The target was an amino acid biosynthesis protein from Lactobacillaceae.

Target sequence: MQIHTLGPAATDSCQAAQYYIKHYLKKQTQQSVRVVLHPSFEKLFEQFSLLANDLLVIPAAFCSRKLNLTWGEWHYRNLSKLELQDSFIYPLAPMVLLENMASTSQIAYTHAALSDLILQFIQPQKLRCSASKYAAYQEYLVDGQYVLTNEKNVKLRSTEKVLQRFTPQMVWTVYQIKEFSK

Starting minibinder sequence: SDDDIEIVFAFDSVENLVESIIEKLEDRLGERFTPAERARLDARIRRFYAENYDELEGGPDPERPKGVRIRDFYRSADGREIDLDLEVVPLVQR

This is the structural model for those sequences.
Amino acid sequence: MQIHTLGPAATDSCQAAQYYIKHYLKKQTQQSVRVVLHPSFEKLFEQFSLLANDLLVIPAAFCSRKLNLTWGEWHYRNLSKLELQDSFIYPLAPMVLLENMASTSQIAYTHAALSDLILQFIQPQKLRCSASKYAAYQEYLVDGQYVLTNEKNVKLRSTEKVLQRFTPQMVWTVYQIKEFSK
Amino acid sequence: SDDDIEIVFAFDSVENLVESIIEKLEDRLGERFTPAERARLDARIRRFYAENYDELEGGPDPERPKGVRIRDFYRSADGREIDLDLEVVPLVQR
């Protein structure tokens, strides 16, 4: 049995897939399970014809800038190719909102998907969207006053204050990839 | 503790394999490789592909190809060592 999701192994997606195997699949089957990690969900979607009868784990918060597509739109576009089999709740990695108290830049950094969340707590003059939560932290270290990033990325400096901590729950969806309809 | 769960990394071309490994190493370093470092890594990964070609492209079950494990060390120019230990599988084209 194979389960496909986003890599690398440290991602929330890989952790959620392993959780699903341990708490749901292994209680129902004795089959060995292989988690197959892909470099992006977009790349994975190109491969459905090769992955027939395998499972896919994807978060309901999925959003593709490349495809201009949210999870809901993706779900509808793929009704003929996918069968939704399950959903479960599993947390994302802990995040922190930091302020550099020595900065007056009024610049905040975050991943684009977190823009509305960060703005609930701060009123910066400029919000810059980074390619990842890790990139947001690196850019913030250069010239930022605020950042929303993963807690594991942070080496807290003496001038910094943790404004908020988040460990959001996420809805994860489990699909069976249908056999290729020839 | 979870010996029954096998974690593998998919690739659909040698170019994708090279790119994926290099990007993973850059993410762990927090910086980009120079063109010279990238060329050396490219050559090492392509050599791995060539040395394991039979297992990667012609394994006994094309619907469930064998994983091949890459175990190596990368040493950055500033002397940091990064262990590369991952299992990769080809996505079989039909």
């Amino acid at each position: 049995m194979q389960i496909h999701t986003l890599g690398p192994a440290a991602t929330d997606s890989c952790q959620a897939a392993q959780y699903y195997i341990k708490h749901y699949l292994k209680k129902q089957t004795q089959q060995s399970v292989r988690v197959v990690l892909h470099p992006s969900f977009e790349k994975l979607f190109e491969q459905f014809s090769l992955l027939a009868n395998d499972l896919l784990v994807i978060p309901a918060a999925f959003c593709s800038r490349k495809l201009n597509l949210t999870w809901g739109e993706w779900h509808y576009r793929n009704l003929s190719k996918l069968e939704l089999q399950d959903s479960f709740i599993y947390p994302l990695a802990p995040m922190v909102l930091l302020e550099n108290m020595a900065s007056t830049s009024q610049i905040a950094y975050t991943h684009a998907a977190l823009s509305d969340l960060i703005l609930q707590f701060i009123q910066p003059q400029k919000l810059r969207c980074s390619a990842s939560k890790y990139a947001a932290y690196q850019e913030y270290l250069v010239d930022g006053q605020y950042v929303l990033t993963n807690e594991k990325n942070v080496k807290l400096r003496s001038t910094e204050k943790v404004l908020q901590r988040f460990t959001p729950q996420m809805v994860w969806t489990v699909y069976q990839i249908k056999e290729f309809s020839k | 503790s979870d010996d029954d769960i096998e974690i593998v990394f998919a690739f659909d071309s040698v170019e994708n394999l090279v790119e994926s490994i290099i990007e993973k190493l850059e993410d762990r370093l927090g910086e980009r490789f120079t063109p010279a470092e990238r060329a050396r890594l490219d050559a090492r990964i392509r050599r791995f592909y060539a040395e394991n070609y039979d297992e990667l492209e012609g394994g006994p079950d094309p619907e469930r190809p064998k994983g091949v494990r890459i175990r190596d060390f990368y040493r950055s120019a500033d002397g940091r060592e990064i262990d590369l230990d991952l299992e990769v599988v080809p996505l079989v084209q039909r």

All structures and outcomes described here were predicted by a structural model and have not been verified by experiment.

## Design 1: D12L/V89F

Binder Asp12, in a loop, became leucine, and Val89, in strand 3, became phenylalanine. The starting design, the initial baseline, had no reliable placement on the target, so neither residue had assignable contacts. Modeling suggested that, upon D12L/V89F, the binder lost affinity. The more hydrophobic variant could not be placed either, leaving the loss unexplained, and it was dropped.

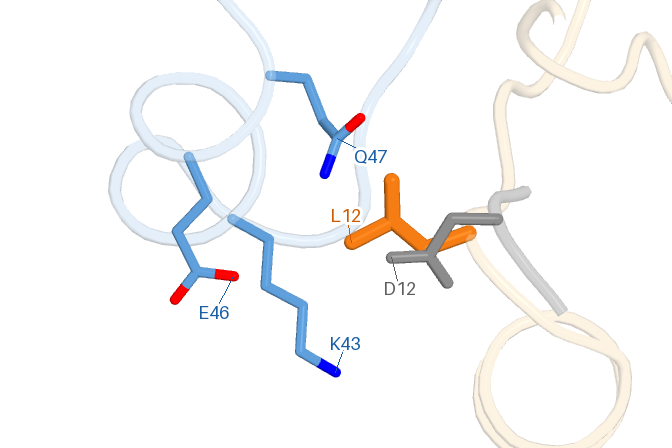
D12L near target Lys43, Glu46 and Gln47, with the old side chain in gray, the new one in orange and target residues in blue. Dashes in these pictures mark polar contacts in a single prediction; the text counts only contacts that most of the models share.

## Design 2: E6Q/R64E

These mutations neutralized binder Glu6 in strand 1 and reversed the charge of loop residue Arg64, neither with known partners. Judged against the baseline, the variant's predicted hold on the target was looser. No dependable binding mode emerged to show why, and the baseline stayed.

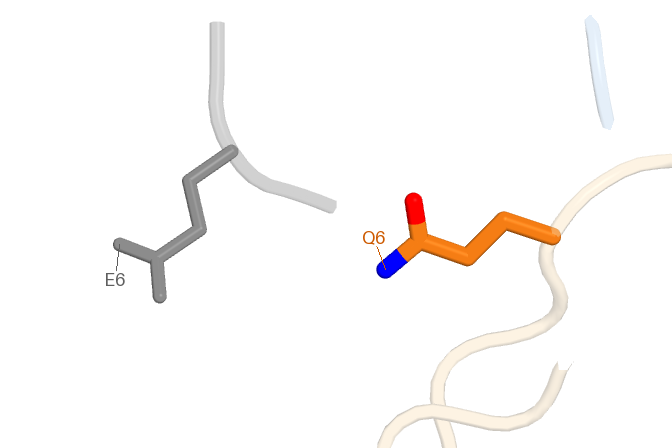
E6Q, with the old binder overlaid on the new pose and no target residue near enough to draw.

## Design 3: I7A/R94K

Binder Ile7 in strand 1 was trimmed to alanine, and the terminal Arg94 became lysine. Their original contacts were unknown. Predicted binding with I7A/R94K worsened. The complex remained too uncertain to interpret, and neither mutation was kept.

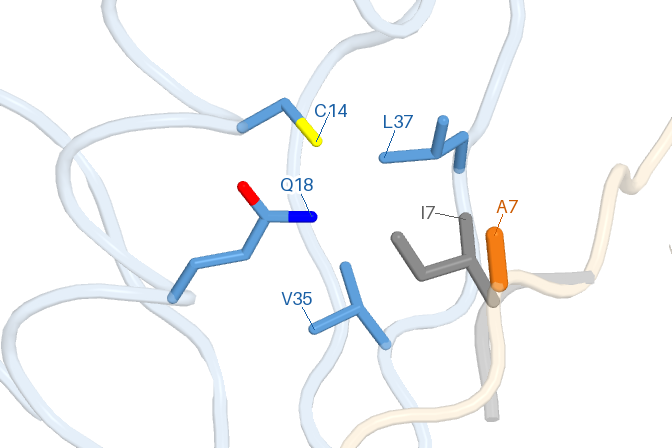
I7A with target Cys14, Gln18, Val35 and Leu37.

## Design 4: K24S/D27E

In binder helix 1, Lys24 was shortened to serine and Asp27 lengthened to glutamate. Neither had defined contacts beforehand. Modeling suggested that, upon K24S/D27E, the binder gained affinity, and this became the baseline.

The binder now took up a credible position. Its Glu27 rested against target Ala10 and Lys152 and formed a salt bridge with that lysine, while its Ser24 grazed target Pro8 and Ala9. Glutamate's extra methylene probably brought the charge within reach of Lys152, although removing the long, positive side chain at position 24 may also have helped.

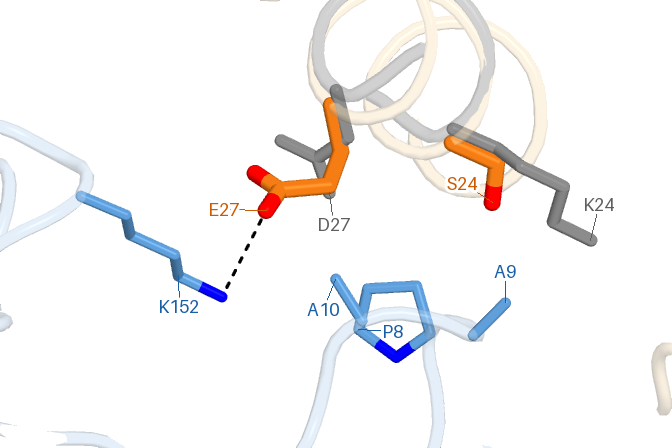
K24S and D27E with target Pro8, Ala9, Ala10 and Lys152, the old binder overlaid on the new pose.

## Design 5: R32L/L91F

Two binder loop residues changed. Arg32, which lay against target Tyr134 and hydrogen-bonded to it, became leucine, and Leu91, which contacted target Pro39 and Gln47, became phenylalanine. Compared with the baseline, the variant's modeled hold was looser. It no longer docked convincingly and was discarded. Leucine's side chain cannot hydrogen-bond, and the ring at position 91 may have fitted poorly, but these effects could not be separated.

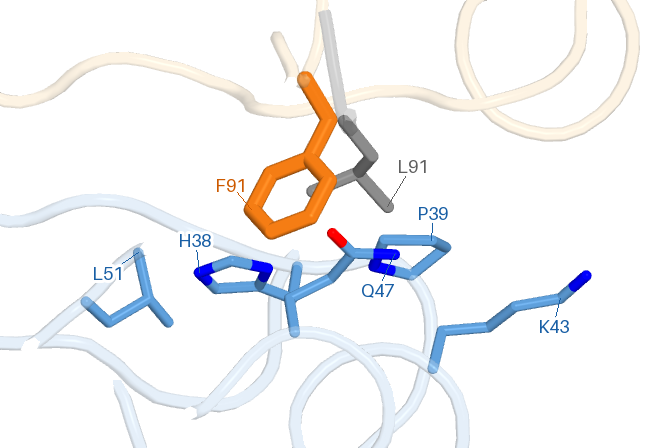
L91F with target His38, Pro39, Lys43, Gln47 and Leu51.

## Design 6: I5S/L91N

Polar residues replaced binder Ile5, which sat in a loop against target Gln18, Ile21 and Lys22, and binder Leu91, which touched target Pro39 and Gln47. Computed binding with I5S/L91N worsened sharply. No reliable pose remained, plausibly because serine and asparagine removed nonpolar packing near both ends of the chain at once. Both original residues stayed.

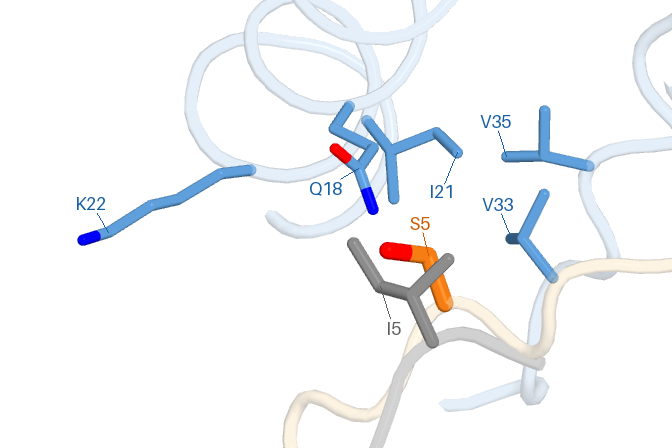
I5S with target Gln18, Ile21, Lys22, Val33 and Val35.

## Design 7: E27K/E87G

Binder Glu27, the partner of target Ala10 and Lys152, became lysine. Binder Glu87 in strand 3, salt-bridged to target Arg34, became glycine. Modeling suggested that, upon E27K/E87G, the binder lost a great deal of affinity. Its placement became uncertain, and the pair was rejected. Lysine at position 27 would be expected to repel target Lys152, while glycine would forfeit the Arg34 bridge and could weaken the strand.

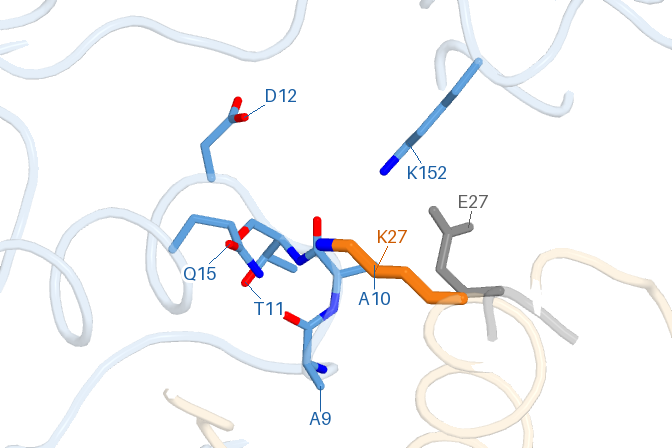
E27K with target Ala9, Ala10, Thr11, Asp12, Gln15 and Lys152, the variant overlaid on the earlier design's pose.

## Design 8: E6Q/R28Q

Binder Glu6 and Arg28 both became glutamine. Glu6 had leaned on target Arg34, formed a salt bridge with it and shared a backbone hydrogen bond with target Val35. Arg28, in helix 1, had no lasting contact. Judged against the baseline, the variant's predicted hold was firmer, and both mutations were carried forward.

Gln6 gave up the salt bridge but stayed against Arg34, and its backbone now paired with target Val33 as well as Val35. Binder Asp4 also bonded to the Val33 backbone, while binder Val8 and Asp12 gained packing with target Arg34 and Pro39, respectively. Longer strand pairing may have outweighed the lost charge pair. E6Q had also been part of the predicted loss in design 2, so any benefit could have depended on context or come from R28Q.

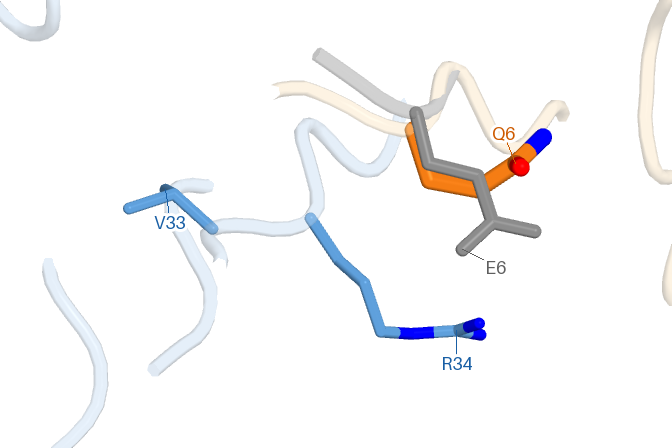
E6Q with target Val33 and Arg34.

## Design 9: E27D/E57D

Two binder glutamates were shortened to aspartate. Glu27 had touched target Ala10 and bridged to target Lys152, whereas Glu57 in helix 2 had no persistent partner. Predicted binding with E27D/E57D worsened greatly. The binder lost its defined position, and the baseline stood. Asp27 had also been present in the poorly placed starting design, suggesting that this site needed reach as well as negative charge, though an effect of E57D was not excluded.

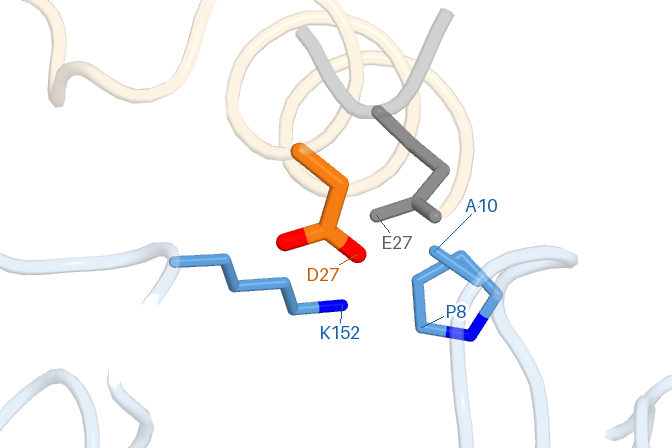
E27D with target Pro8, Ala10 and Lys152.

## Design 10: R75F

Binder Arg75, in strand 2 and without regular contact with the target, became phenylalanine. Modeling suggested that, upon R75F, the binder gained substantial affinity, and it became the baseline.

Phe75 did not engage the target either, but contacts changed elsewhere. Binder Pro65 met target Leu50, and the backbones of binder Pro90 and Leu91 hydrogen-bonded to target Arg34 and Gln2, respectively. Binder Val8 left Arg34, and the salt bridges from binder Asp12 and Glu87 to target Lys43 and Arg34 disappeared. The effect seemed indirect: phenylalanine suits strands and may have steadied the fold, but the contacts did not establish this.

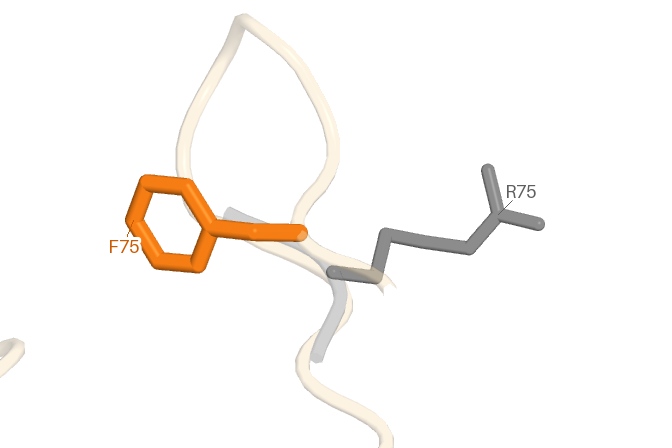
R75F, with the old binder overlaid on the new pose and no target residue within drawing range.

## Design 11: S20R/L91F

Binder Ser20 in helix 1, which brushed target Pro8, became arginine. Binder Leu91, bonded through its backbone to target Gln2, became phenylalanine. Against the baseline, the variant's computed hold was looser, and it was set aside.

Arg20 settled against Pro8, and Phe91 kept the backbone bond while reaching target His4, Val36, His38 and Leu51. Binder Val8 and Pro65 also picked up target Arg34 and Gln47, respectively. These added contacts did not explain the loss. L91F had now appeared in two predicted losses, though never alone.

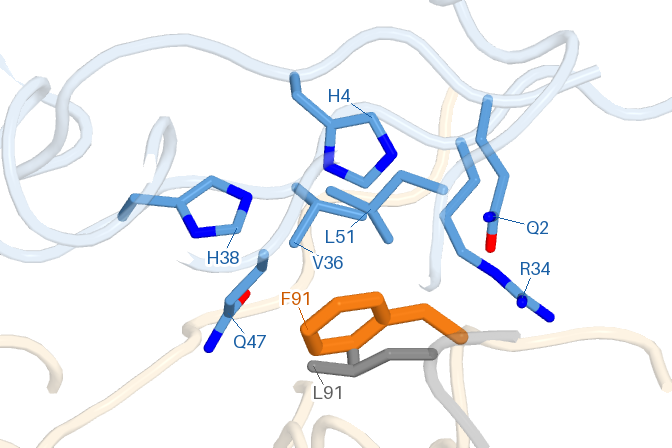
L91F with target Gln2, His4, Arg34, Val36, His38, Gln47 and Leu51.

## Design 12: D4R/F9Y

Binder loop residue Asp4, in light contact with target Lys26, Ser32 and Val33, became arginine. Binder Phe9, in strand 1 against target Leu37, became tyrosine. Predicted binding with D4R/F9Y held about level, so the baseline was unchanged.

Arg4 lay along target Gln30 and Ser32, hydrogen-bonded to the Gln30 backbone and paired its own backbone with Val33. Binder Ser24 also bonded to the backbone of target Ala9. Repulsion between Arg4 and nearby target Lys26 may have offset these gains. Tyr9 simply preserved the aromatic contact with Leu37.

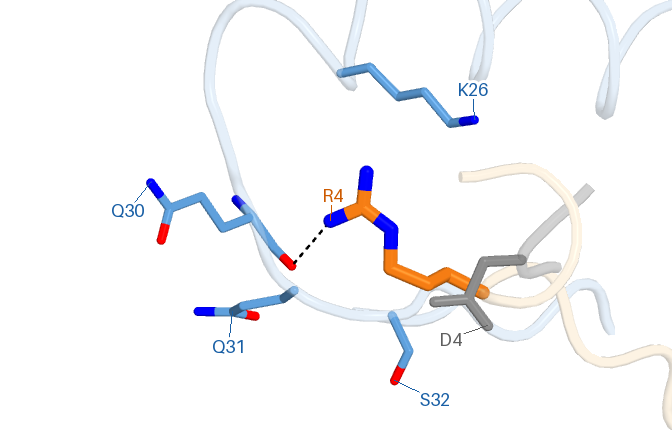
D4R with target Lys26, Gln30, Gln31 and Ser32.

## Design 13: R32V

Binder Arg32, whose loop position by now only skimmed target Tyr134, became valine. Modeling suggested that, upon R32V, the binder roughly retained its affinity. Val32 made no consistent contact, implying that the arginine contributed little in this baseline. The mutation was not adopted.

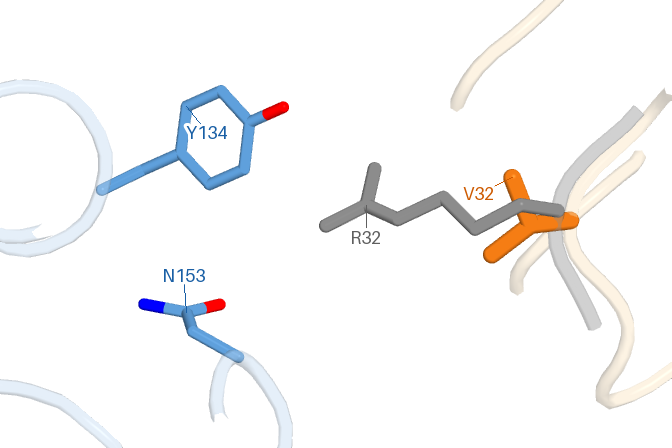
R32V with target Tyr134 and Asn153.

## Design 14: E63W

Tryptophan replaced binder Glu63, a loop residue in marginal contact with target Leu50. Judged against the baseline, the variant's predicted hold was neither firmer nor looser. Trp63 scarcely reached Leu50 either, although binder Val8 and Leu91 gained contact with target Arg34 and Val36, respectively. The site was probably too peripheral to bury a large ring, and Glu63 stayed.

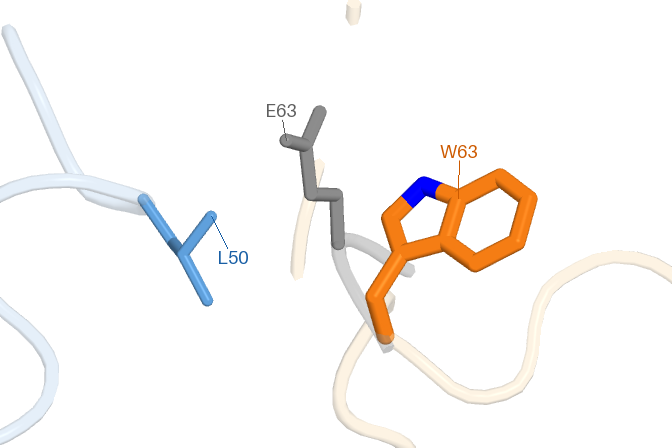
E63W with target Leu50.

## Design 15: A10M/R32G

Binder Ala10, just past strand 1, became methionine. It had paired with the backbone of target Leu37 and rested on target His38. Binder Arg32, at the fringe of target Tyr134, became glycine. Computed binding with A10M/R32G held roughly steady, and neither mutation was kept.

Met10 preserved alanine's contacts and added target Val36, while Gly32 had no stable partner. Binder Leu91 gained target Leu51, but binder Ile7 lost target Val35, so the packing may merely have been redistributed.

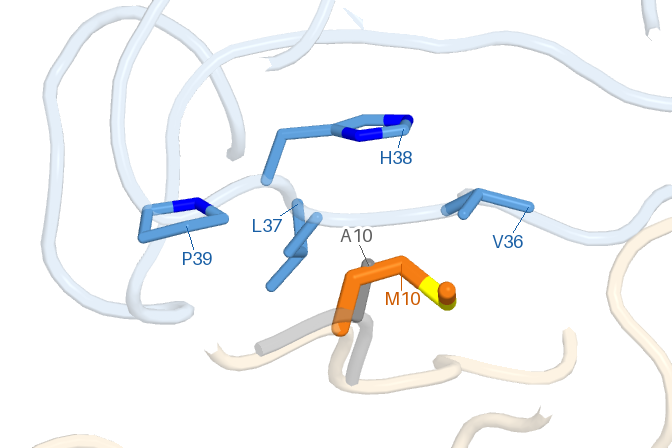
A10M with target Val36, Leu37, His38 and Pro39.

## Design 16: D3L/S24D

Binder loop residue Asp3, which just reached target Lys22, became leucine, and binder Ser24 in helix 1, which grazed target Ala9, became aspartate. Modeling suggested that, upon D3L/S24D, the binder lost much of its affinity, and the pair was dropped.

Leu3 packed against target Ile21 and Lys22, and Asp24 met target Pro8 and Ala9, hydrogen-bonding to the Ala9 backbone. However, the binder moved on the target. Its Asp4, Ile7 and Val8 gained contacts with target Ser32, Gln18 and Arg34, respectively, while its Asp12, Glu23 and Pro65 lost target Pro39, Pro8 and Leu50. The local gains apparently came at the expense of the wider fit, and either mutation could have been responsible.

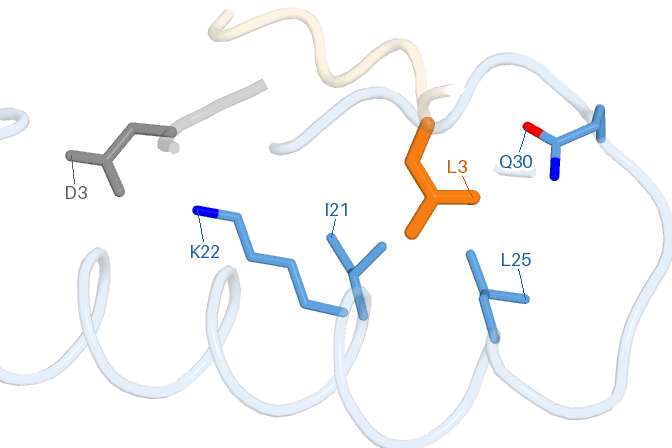
D3L with target Ile21, Lys22, Leu25 and Gln30, the old binder overlaid on the new pose.

## Final design and what the predictions favored

Design 10 was the best overall, carrying E6Q/K24S/D27E/R28Q/R75F. It had a confidently modeled interface and was predicted to bind far better than the start.

Final sequence: SDDDIQIVFAFDSVENLVESIIESLEEQLGERFTPAERARLDARIRRFYAENYDELEGGPDPERPKGVRIRDFYFSADGREIDLDLEVVPLVQR

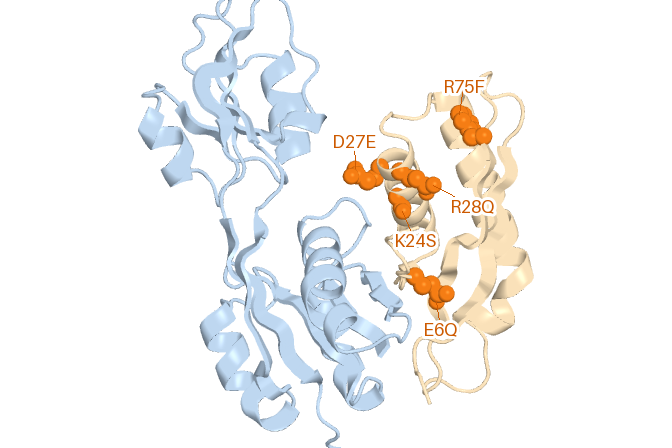
The final complex, with the target in pale blue, the binder in pale orange and side chains that differ from the start as orange spheres.

The predictions favored a binder strand laid along the target's strand, with the backbones of binder Gln6, Val8 and Ala10 pairing across target Val33, Val35 and Leu37. Nonpolar side chains supported it: binder Ile5 against target Ile21 and Lys22, binder Ile7 against target Val35 and Leu37, and an aromatic ring at position 9 against Leu37. In helix 1, they favored a glutamate at position 27, long enough to reach target Lys152, alongside a small, neutral serine at 24. Binder Asp12, Glu23 and Pro65 added packing on target Pro39, Pro8 and Leu50, while binder Pro90, Leu91 and Gln93 supplied hydrogen bonds to target Arg34 or Gln2. Phenylalanine at binder position 75 was favored despite lying outside the interface.

The changes to avoid, each seen only with a second mutation, were shortening or reversing the charge of binder Glu27, making Ile5 polar, replacing Leu91 with phenylalanine or asparagine, and combining Leu3 with Asp24. Changes at binder positions 32 and 63 offered no predicted gain, and extra contacts alone did not reliably improve predicted binding.